The target is the PLAT domain of a polycystin-1-related protein from Acropora millepora.

Target sequence: SRFQLSVQTGHWFGAGTSADVYLILHDNDVVSHPVELKYVGKPLFQRSSCDVFLLSFPKNLIRNISKIHVWHDNKGDYPSWFLERITIKNVQTGERWVFECNRWLAVDEGNGKVECELF

Starting minibinder sequence: MEKPKIELTEEEAKEFIKELIEELKKDGYTDFVVNREDGYVEIYGKNPEIDPHLQPLAVFKVKQ

Predicted complex (target, then binder):
Amino acid sequence: SRFQLSVQTGHWFGAGTSADVYLILHDNDVVSHPVELKYVGKPLFQRSSCDVFLLSFPKNLIRNISKIHVWHDNKGDYPSWFLERITIKNVQTGERWVFECNRWLAVDEGNGKVECELF
Amino acid sequence: MEKPKIELTEEEAKEFIKELIEELKKDGYTDFVVNREDGYVEIYGKNPEIDPHLQPLAVFKVKQ
């Protein structure tokens, strides 16, 4: 199965992050290996940006995304990140999931955590 | 109880890598790189008509 992930960063001043961002997809029966959401040499997760990724998994091992776990490593000069949402689309079936977040992932903002699980 | 991570045998991994690369070539992806680190496989590639930068396309664990 093949999924398109669209990651929307907030529009607030300072919403972007300098940190590396990681994600795990959960099915009811299995979880993916952590994947770093990156384009080599490209600045990502800038203020107001929507960053799009393509991830593939063998066979139909991930069929229905029950939740996602997203986090960042809090590195760099401006690690705080306001994550609006992550939208995931199975490009083969057209099935879609919208994971709203609308929170800071930051040690000194919001709930002080750099990770979240979205349902 | 934690759910198991996706894990492939060596033969399953070789087949998946081959099939993924063949399919994505049809969609315009190029410059595929396969990295192995401590039992994990990462596959990178790019589609220059969409974005000129390499991105991860798949990551999974391989059985010993």
């Amino acid at each position: 199965s093949r999924f398109q992930l669209s990651v929307q960063t907030g529009h607030w001043f300072g919403a972007g992050t300098s940190a590396d961002v990681y994600l795990i997809l959960h099915d009811n029966d299995v979880v993916s290996h952590p994947v770093e959401l990156k384009y080599v040499g490209k600045p990502l997760f800038q203020r107001s940006s929507c960053d799009v990724f393509l991830l593939s998994f063998p066979k139909n091992l991930i069929r229905n995304i029950s939740k996602i776990h997203v986090w960042h490593d809090n590195k760099g000069d401006y690690p705080s990140w306001f994550l609006e949402r992550i939208t995931i689309k199975n490009v083969q079936t057209g099935e879609r999931w919208v994971f709203e977040c609308n929170r800071w992932l930051a040690v000194d903002e919001g709930n002080g955590k750099v990770e979240c699980e979205l349902f | 109880m934690e759910k198991p991570k996706i894990e492939l045998t060596e033969e399953e991994a070789k087949e998946f890598i081959k099939e993924l690369i063949e399919e994505l070539k049809k969609d315009g992806y190029t410059d595929f790189v396969v990295n192995r680190e401590d039992g994990y496989v990462e596959i990178y590639g790019k589609n220059p008509e969409i974005d000129p930068h390499l991105q991860p396309l798949a990551v999974f664990k391989v059985k010993q």

All structures here are computed, and every outcome rests on how a structure prediction model scores the interface, with no confirmation by experiment.

## Design 1: E23W/Y29L/A58F

E23W/Y29L/A58F greatly underperforms the starting binder, the initial template, in silico. In the template, E23 forms a salt bridge with target R2, Y29 rests on target L54, and A58 only grazes target S56. The mutant cannot be placed reliably, so the lost charge and altered bulk remain possible causes only. The template stays.

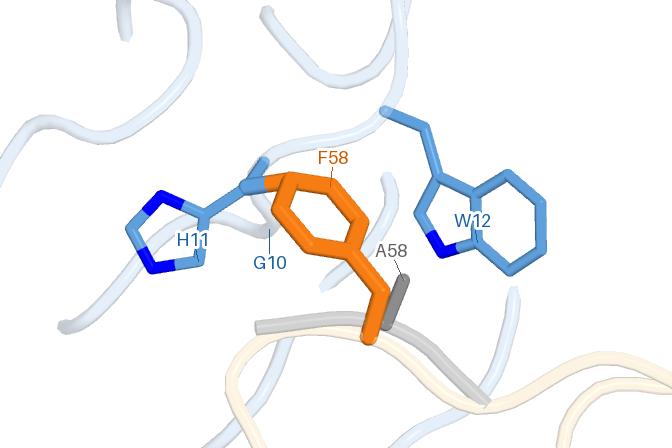
A58F near target G10, H11 and W12, with the old binder overlaid on the new pose; the old side chain is gray, the new one orange and target residues blue. Dashes in these pictures mark polar contacts in a single prediction; the text follows the consensus of the predictions, so the two can differ.

## Design 2: I6V/E23K/P56W

I6V/E23K/P56W is far inferior by the score and is dropped. Binder I6 normally nestles among target V30, F57, P58, L61 and I62, while binder P56 meets target K38. A lysine at binder position 23 could repel target R2, but without a dependable model no individual mutation can be blamed.

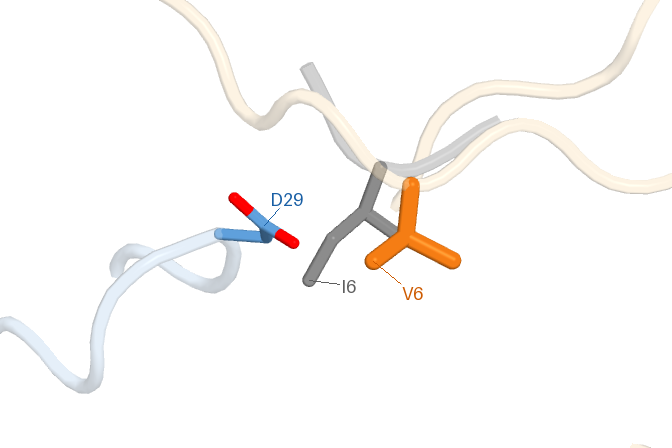
I6V near target D29, with the old binder overlaid on the new pose.

## Design 3: H53F/L54P/P56I

H53F/L54P/P56I outperforms the template by a wide margin in silico and replaces it. Binder positions 53 and 54 keep their partners in the target loop from Y39 to K42. Whereas binder P56 touches only target K38, I56 also reaches target V35, L37 and L55 and hydrogen bonds to the K38 backbone. Isoleucine offers a branched nonpolar side chain and the backbone NH that proline lacks. This plausibly outweighs losses elsewhere, including the salt bridge from binder D27 to target R2, although P56I is not tested alone.

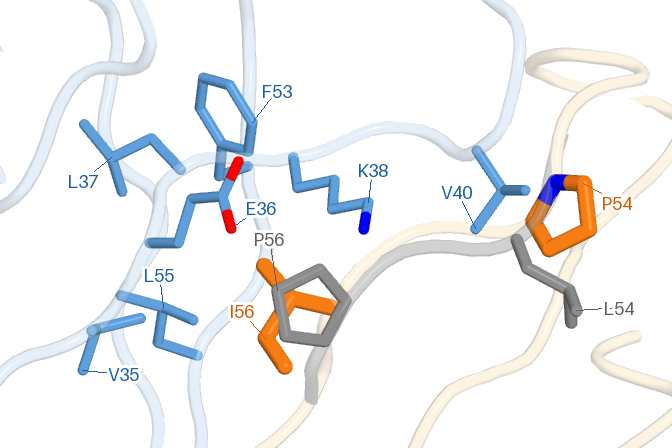
P56I and L54P with target V35, L37, K38, V40 and L55.

## Design 4: P4I

P4I is predicted to be very harmful and is not kept. Binder P4 shares a backbone hydrogen bond with target V31, and the mutant has no trustworthy placement. Since isoleucine could make the same bond, proline may matter because its ring restrains the binder's N-terminal loop.

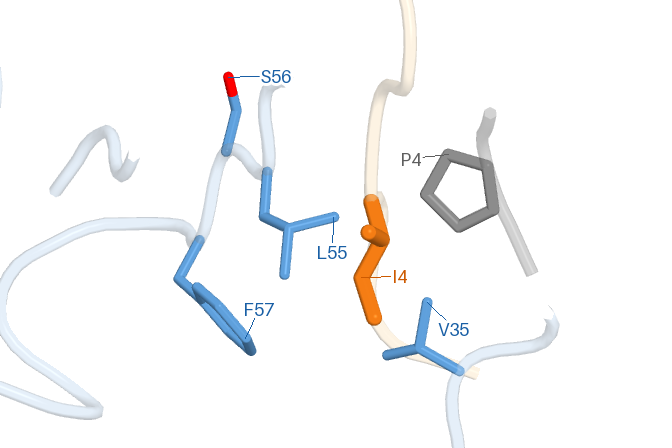
P4I near target V35, L55, S56 and F57, with the old binder overlaid on the new pose.

## Design 5: E37K/N47L

By the score, E37K/N47L is slightly superior, and it becomes the template. Neither of these binder loop positions touches the target consistently, before or after, and binder Q55 loses its hydrogen bond to the backbone of target L54. The contacts do not explain the gain.

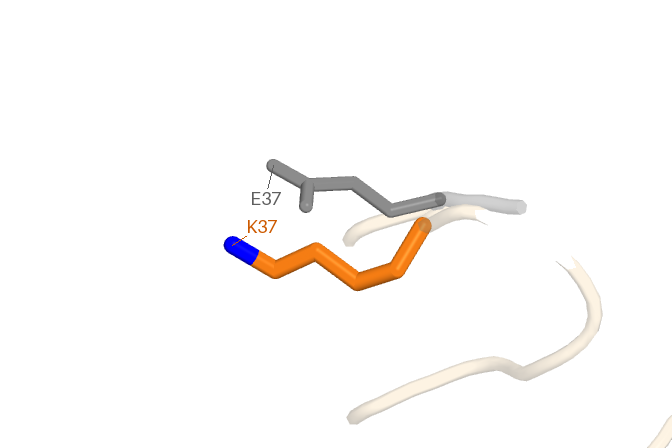
E37K, with no target residue close enough to draw.

## Design 6: L8E

L8E severely underperforms in silico, leaving the template unchanged. In the binder's N-terminal loop, L8 lies against target P58. The mutant's placement is uncertain, but a carboxylate is costly to remove from water and is probably a poor partner for the nonpolar proline ring.

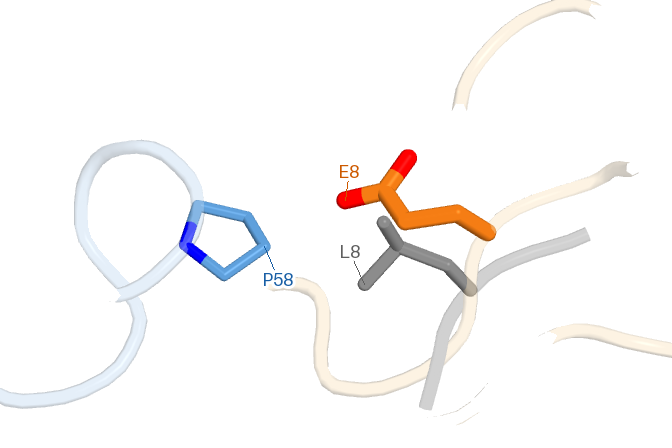
L8E beside target P58.

## Design 7: I6V

On its own, I6V is predicted to be harmless. Valine preserves the contacts with target V30, P58, L61 and I62 and the backbone hydrogen bond with target V31, so this hydrophobic patch appears to accept either branched side chain. That points suspicion in design 2 toward the other mutations, although the template differs. With no gain, I6 stays.

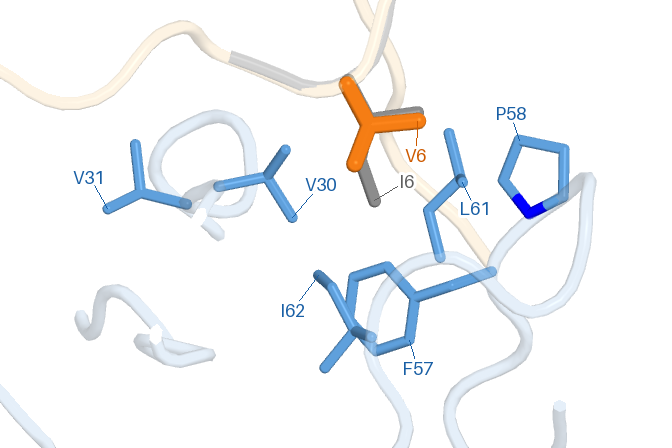
I6V among target V30, V31, F57, P58, L61 and I62.

## Design 8: F16L/L57Y/V59W

F16L/L57Y/V59W is much inferior by the score and is discarded. In the template, helical F16 covers target S56, F57 and P58. On the third strand, binder L57 pairs with the backbone of target S56, and binder V59 touches target H33 and V35. Lost aromatic packing or a crowded strand could be responsible, but no reliable complex emerges to distinguish them.

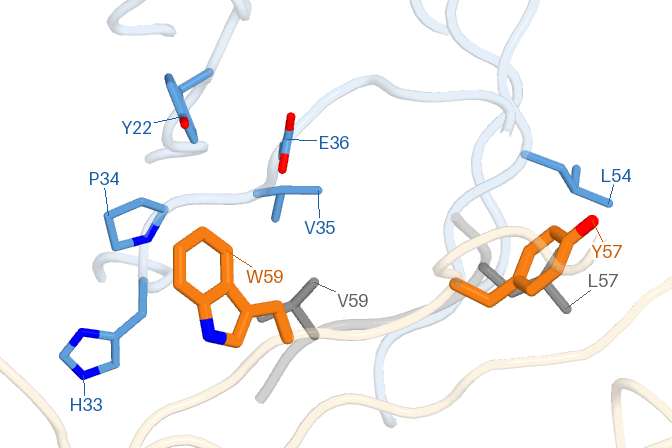
V59W and L57Y with target H33, P34, V35, E36 and L54.

## Design 9: P4K/I56L

P4K/I56L underperforms in silico and is set aside. Binder K4 adds a backbone hydrogen bond with target D29, but neighboring K3 loses contacts and approaches the like-charged target K67. Binder L56 retains the backbone bond with target K38, yet its packing moves from target L37, K38 and L55 to V35 and E36. Either rearrangement could account for the decline.

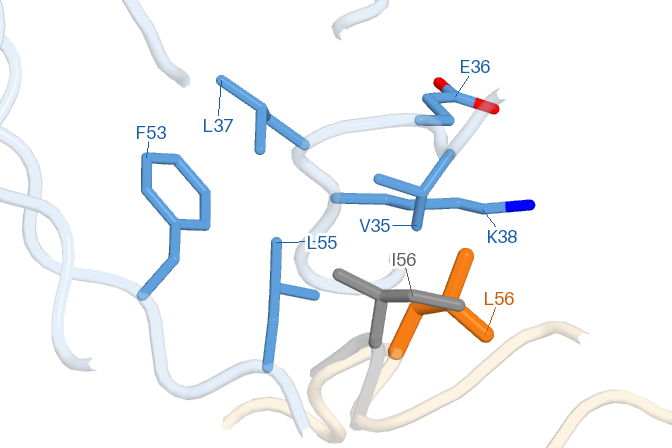
I56L with target V35, E36, L37, K38 and L55.

## Design 10: P4E/Q55P/I56L

Together, P4E/Q55P/I56L are predicted to be strongly harmful, and the template stands. Binder Q55 normally lies against target Y39 and hydrogen bonds to it. Proline would remove that side-chain amide and might distort the third strand, but positions 4 and 56 change too, and the new contacts cannot be read with confidence.

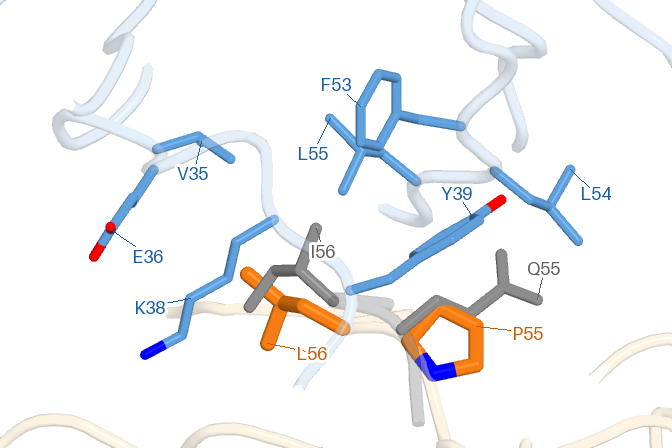
I56L and Q55P with target V35, K38, Y39, L54 and L55.

## Design 11: Y29T/Q55W/L57W

The score rates Y29T/Q55W/L57W far inferior, so it is not adopted. The tryptophans spread over target residues including K38 and F53, but the binder shifts, position 55 gives up its hydrogen bond to target Y39, and T29 loses the tyrosine's contact with target L54. The added bulk may displace the existing fit more than it extends it.

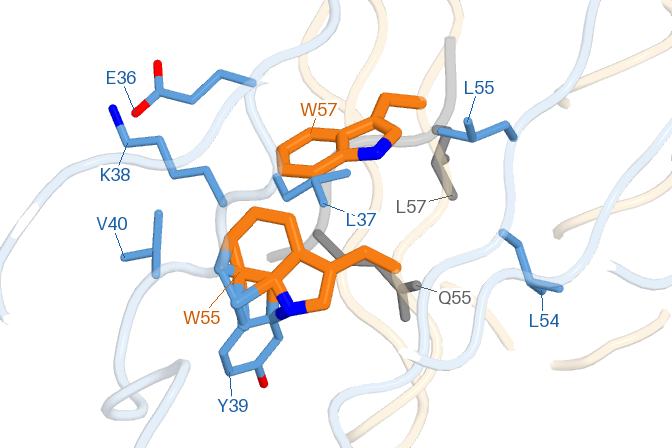
L57W and Q55W with target E36 to V40, L54 and L55.

## Design 12: F53H

The reversion F53H performs on a par with the template in silico, and F53 is retained. Like phenylalanine, histidine lies against target Y39, G41 and K42, and it also touches target V40. Either ring seems adequate, suggesting that the gain in design 3 comes mainly from L54P, P56I or both.

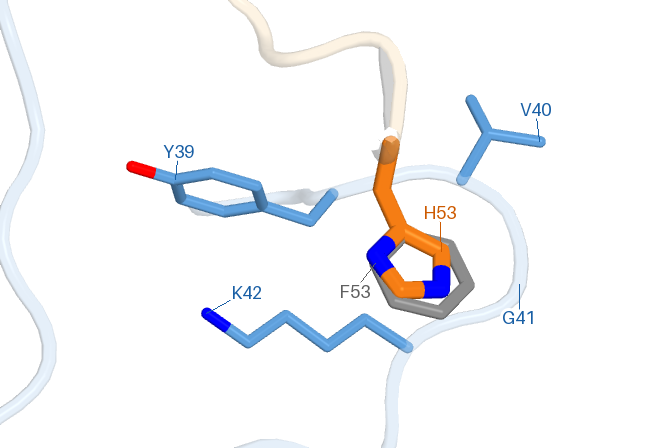
F53H against target Y39, V40, G41 and K42.

## Design 13: P4E/K5F

P4E/K5F underperforms heavily in silico and is dropped. Both binder positions normally meet target V31, P4 through its backbone and K5 by packing. The mutant finds no well-defined position on the target. This fits a role for the proline, though K5F may contribute.

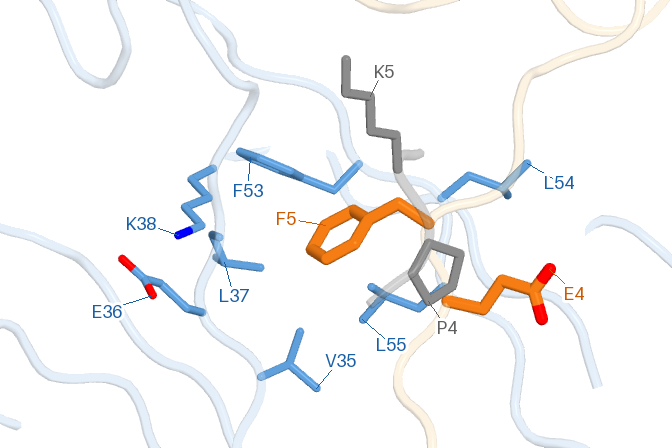
K5F and P4E near target V35 to K38 and F53 to L55, with the old binder overlaid on the new pose.

## Design 14: P4V/P54M/Q55Y

P4V/P54M/Q55Y is predicted to be very harmful and is not carried forward. Binder M54 preserves the contacts with target V40, whereas Y55 touches target Y39 without the hydrogen bond. Binder V4 gains contacts with target D29 and V30, while binder K3 rearranges, forming a salt bridge with target D29 but nearing target K67. The altered loop and the missing hydrogen bond are both candidate causes.

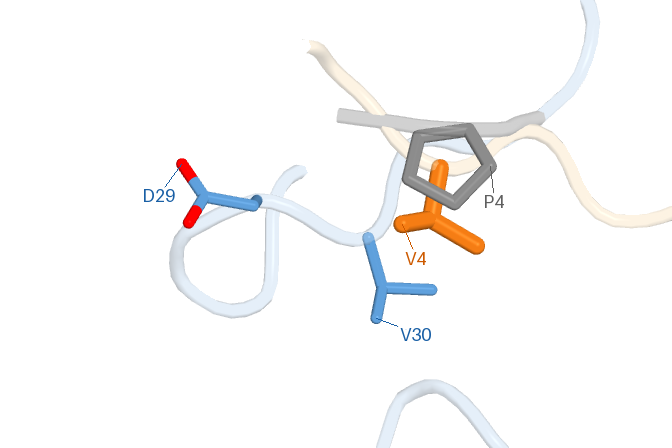
P4V beside target D29 and V30.

## Design 15: K3Q/L57Y

K3Q/L57Y is far inferior by the score, and the template holds. Binder K3 runs along target D27 to V31, whereas Q3 reaches only V31. Binder Y57 gains contact with target L54, but binder I6 loses its packing against target V30 and its backbone bond with target V31. A disturbed N-terminal loop may be the cost, though neither mutation is isolated.

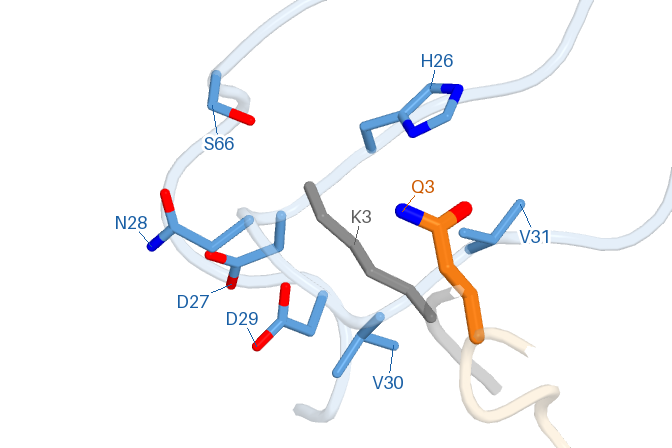
K3Q with target H26 to V31 and S66.

## Design 16: K5S

K5S is predicted to be slightly helpful and enters the template. Binder K5 leans on target V31, which serine scarcely reaches. Binder K3 also loses its hydrogen bond to the target D27 backbone and its contacts with target N28 and D29. These losses do not explain the improvement, but they suggest that those contacts are dispensable.

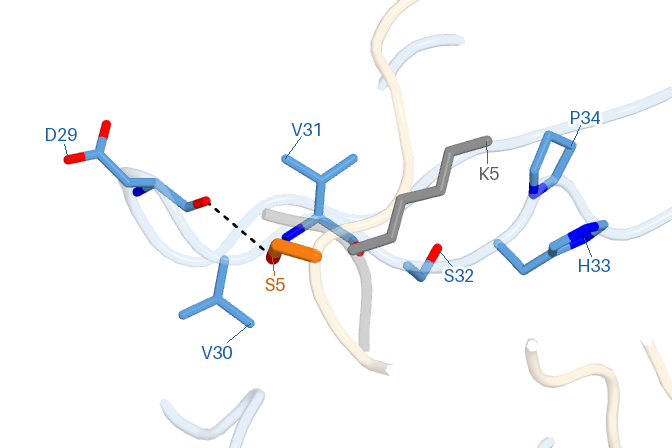
K5S alongside target D29 to P34.

## Design 17: Q55W

Q55W underperforms in silico and is not kept. Tryptophan still lies against target Y39, but trades the hydrogen bond to it for one to the backbone of target L54. Binder L24, Y29 and I56 lose contact with target R2, L54 and L37, respectively, and binder E42 nears the like-charged target E36. The slimmer glutamine probably fits with less disturbance to its surroundings.

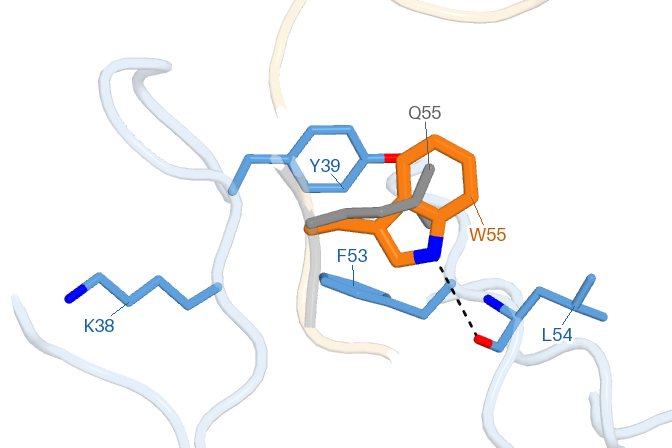
Q55W with target K38, Y39, F53 and L54.

## What the target favors

The best binder overall is design 16, which carries K5S/E37K/N47L/H53F/L54P/P56I and far outperforms the starting binder in silico.

Final sequence: MEKPSIELTEEEAKEFIKELIEELKKDGYTDFVVNRKDGYVEIYGKLPEIDPFPQILAVFKVKQ

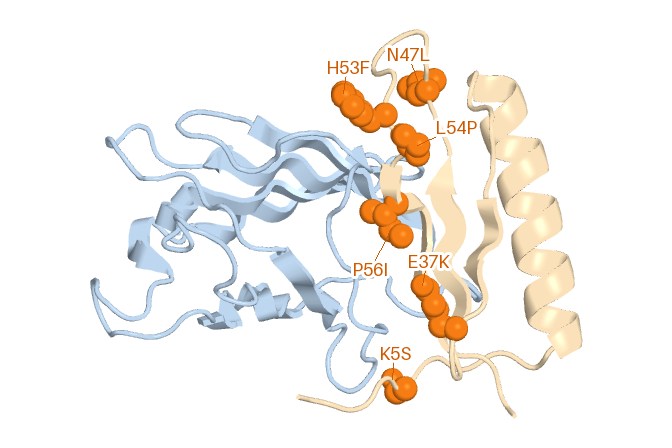
The final complex, with the target pale blue, the binder pale orange and side chains that differ from the start as orange spheres.

The predictions favor a binder whose third strand and preceding loop combine backbone pairing with closely fitted side chains. Binder P54, I56 and L57 hydrogen bond to the backbones of target V40, K38 and S56, respectively, and the branched, nonpolar I56 also covers target V35 and L37. Beside target Y39, binder position 53 accepts phenylalanine or histidine, while position 55 does best with glutamine among the residues tried.

Around target V30, P58, L61 and I62, the models favor nonpolar binder residues: isoleucine or valine at 6 and leucine at 8, with F16 also covering target P58. Salt bridges join binder E12, E23 and D51 to target K59, R2 and K42, respectively, though none is tested separately.

The predictions argue against glutamate at binder position 8, tryptophan at 55 and replacement of P4, since every design lacking that proline underperforms. Large aromatics at binder positions 56 to 59 also look unfavorable, but that evidence comes only from combined mutations. Added contacts alone do not assure better predicted binding; the favored side chains are those that suit the local surface and leave the surrounding fit largely intact.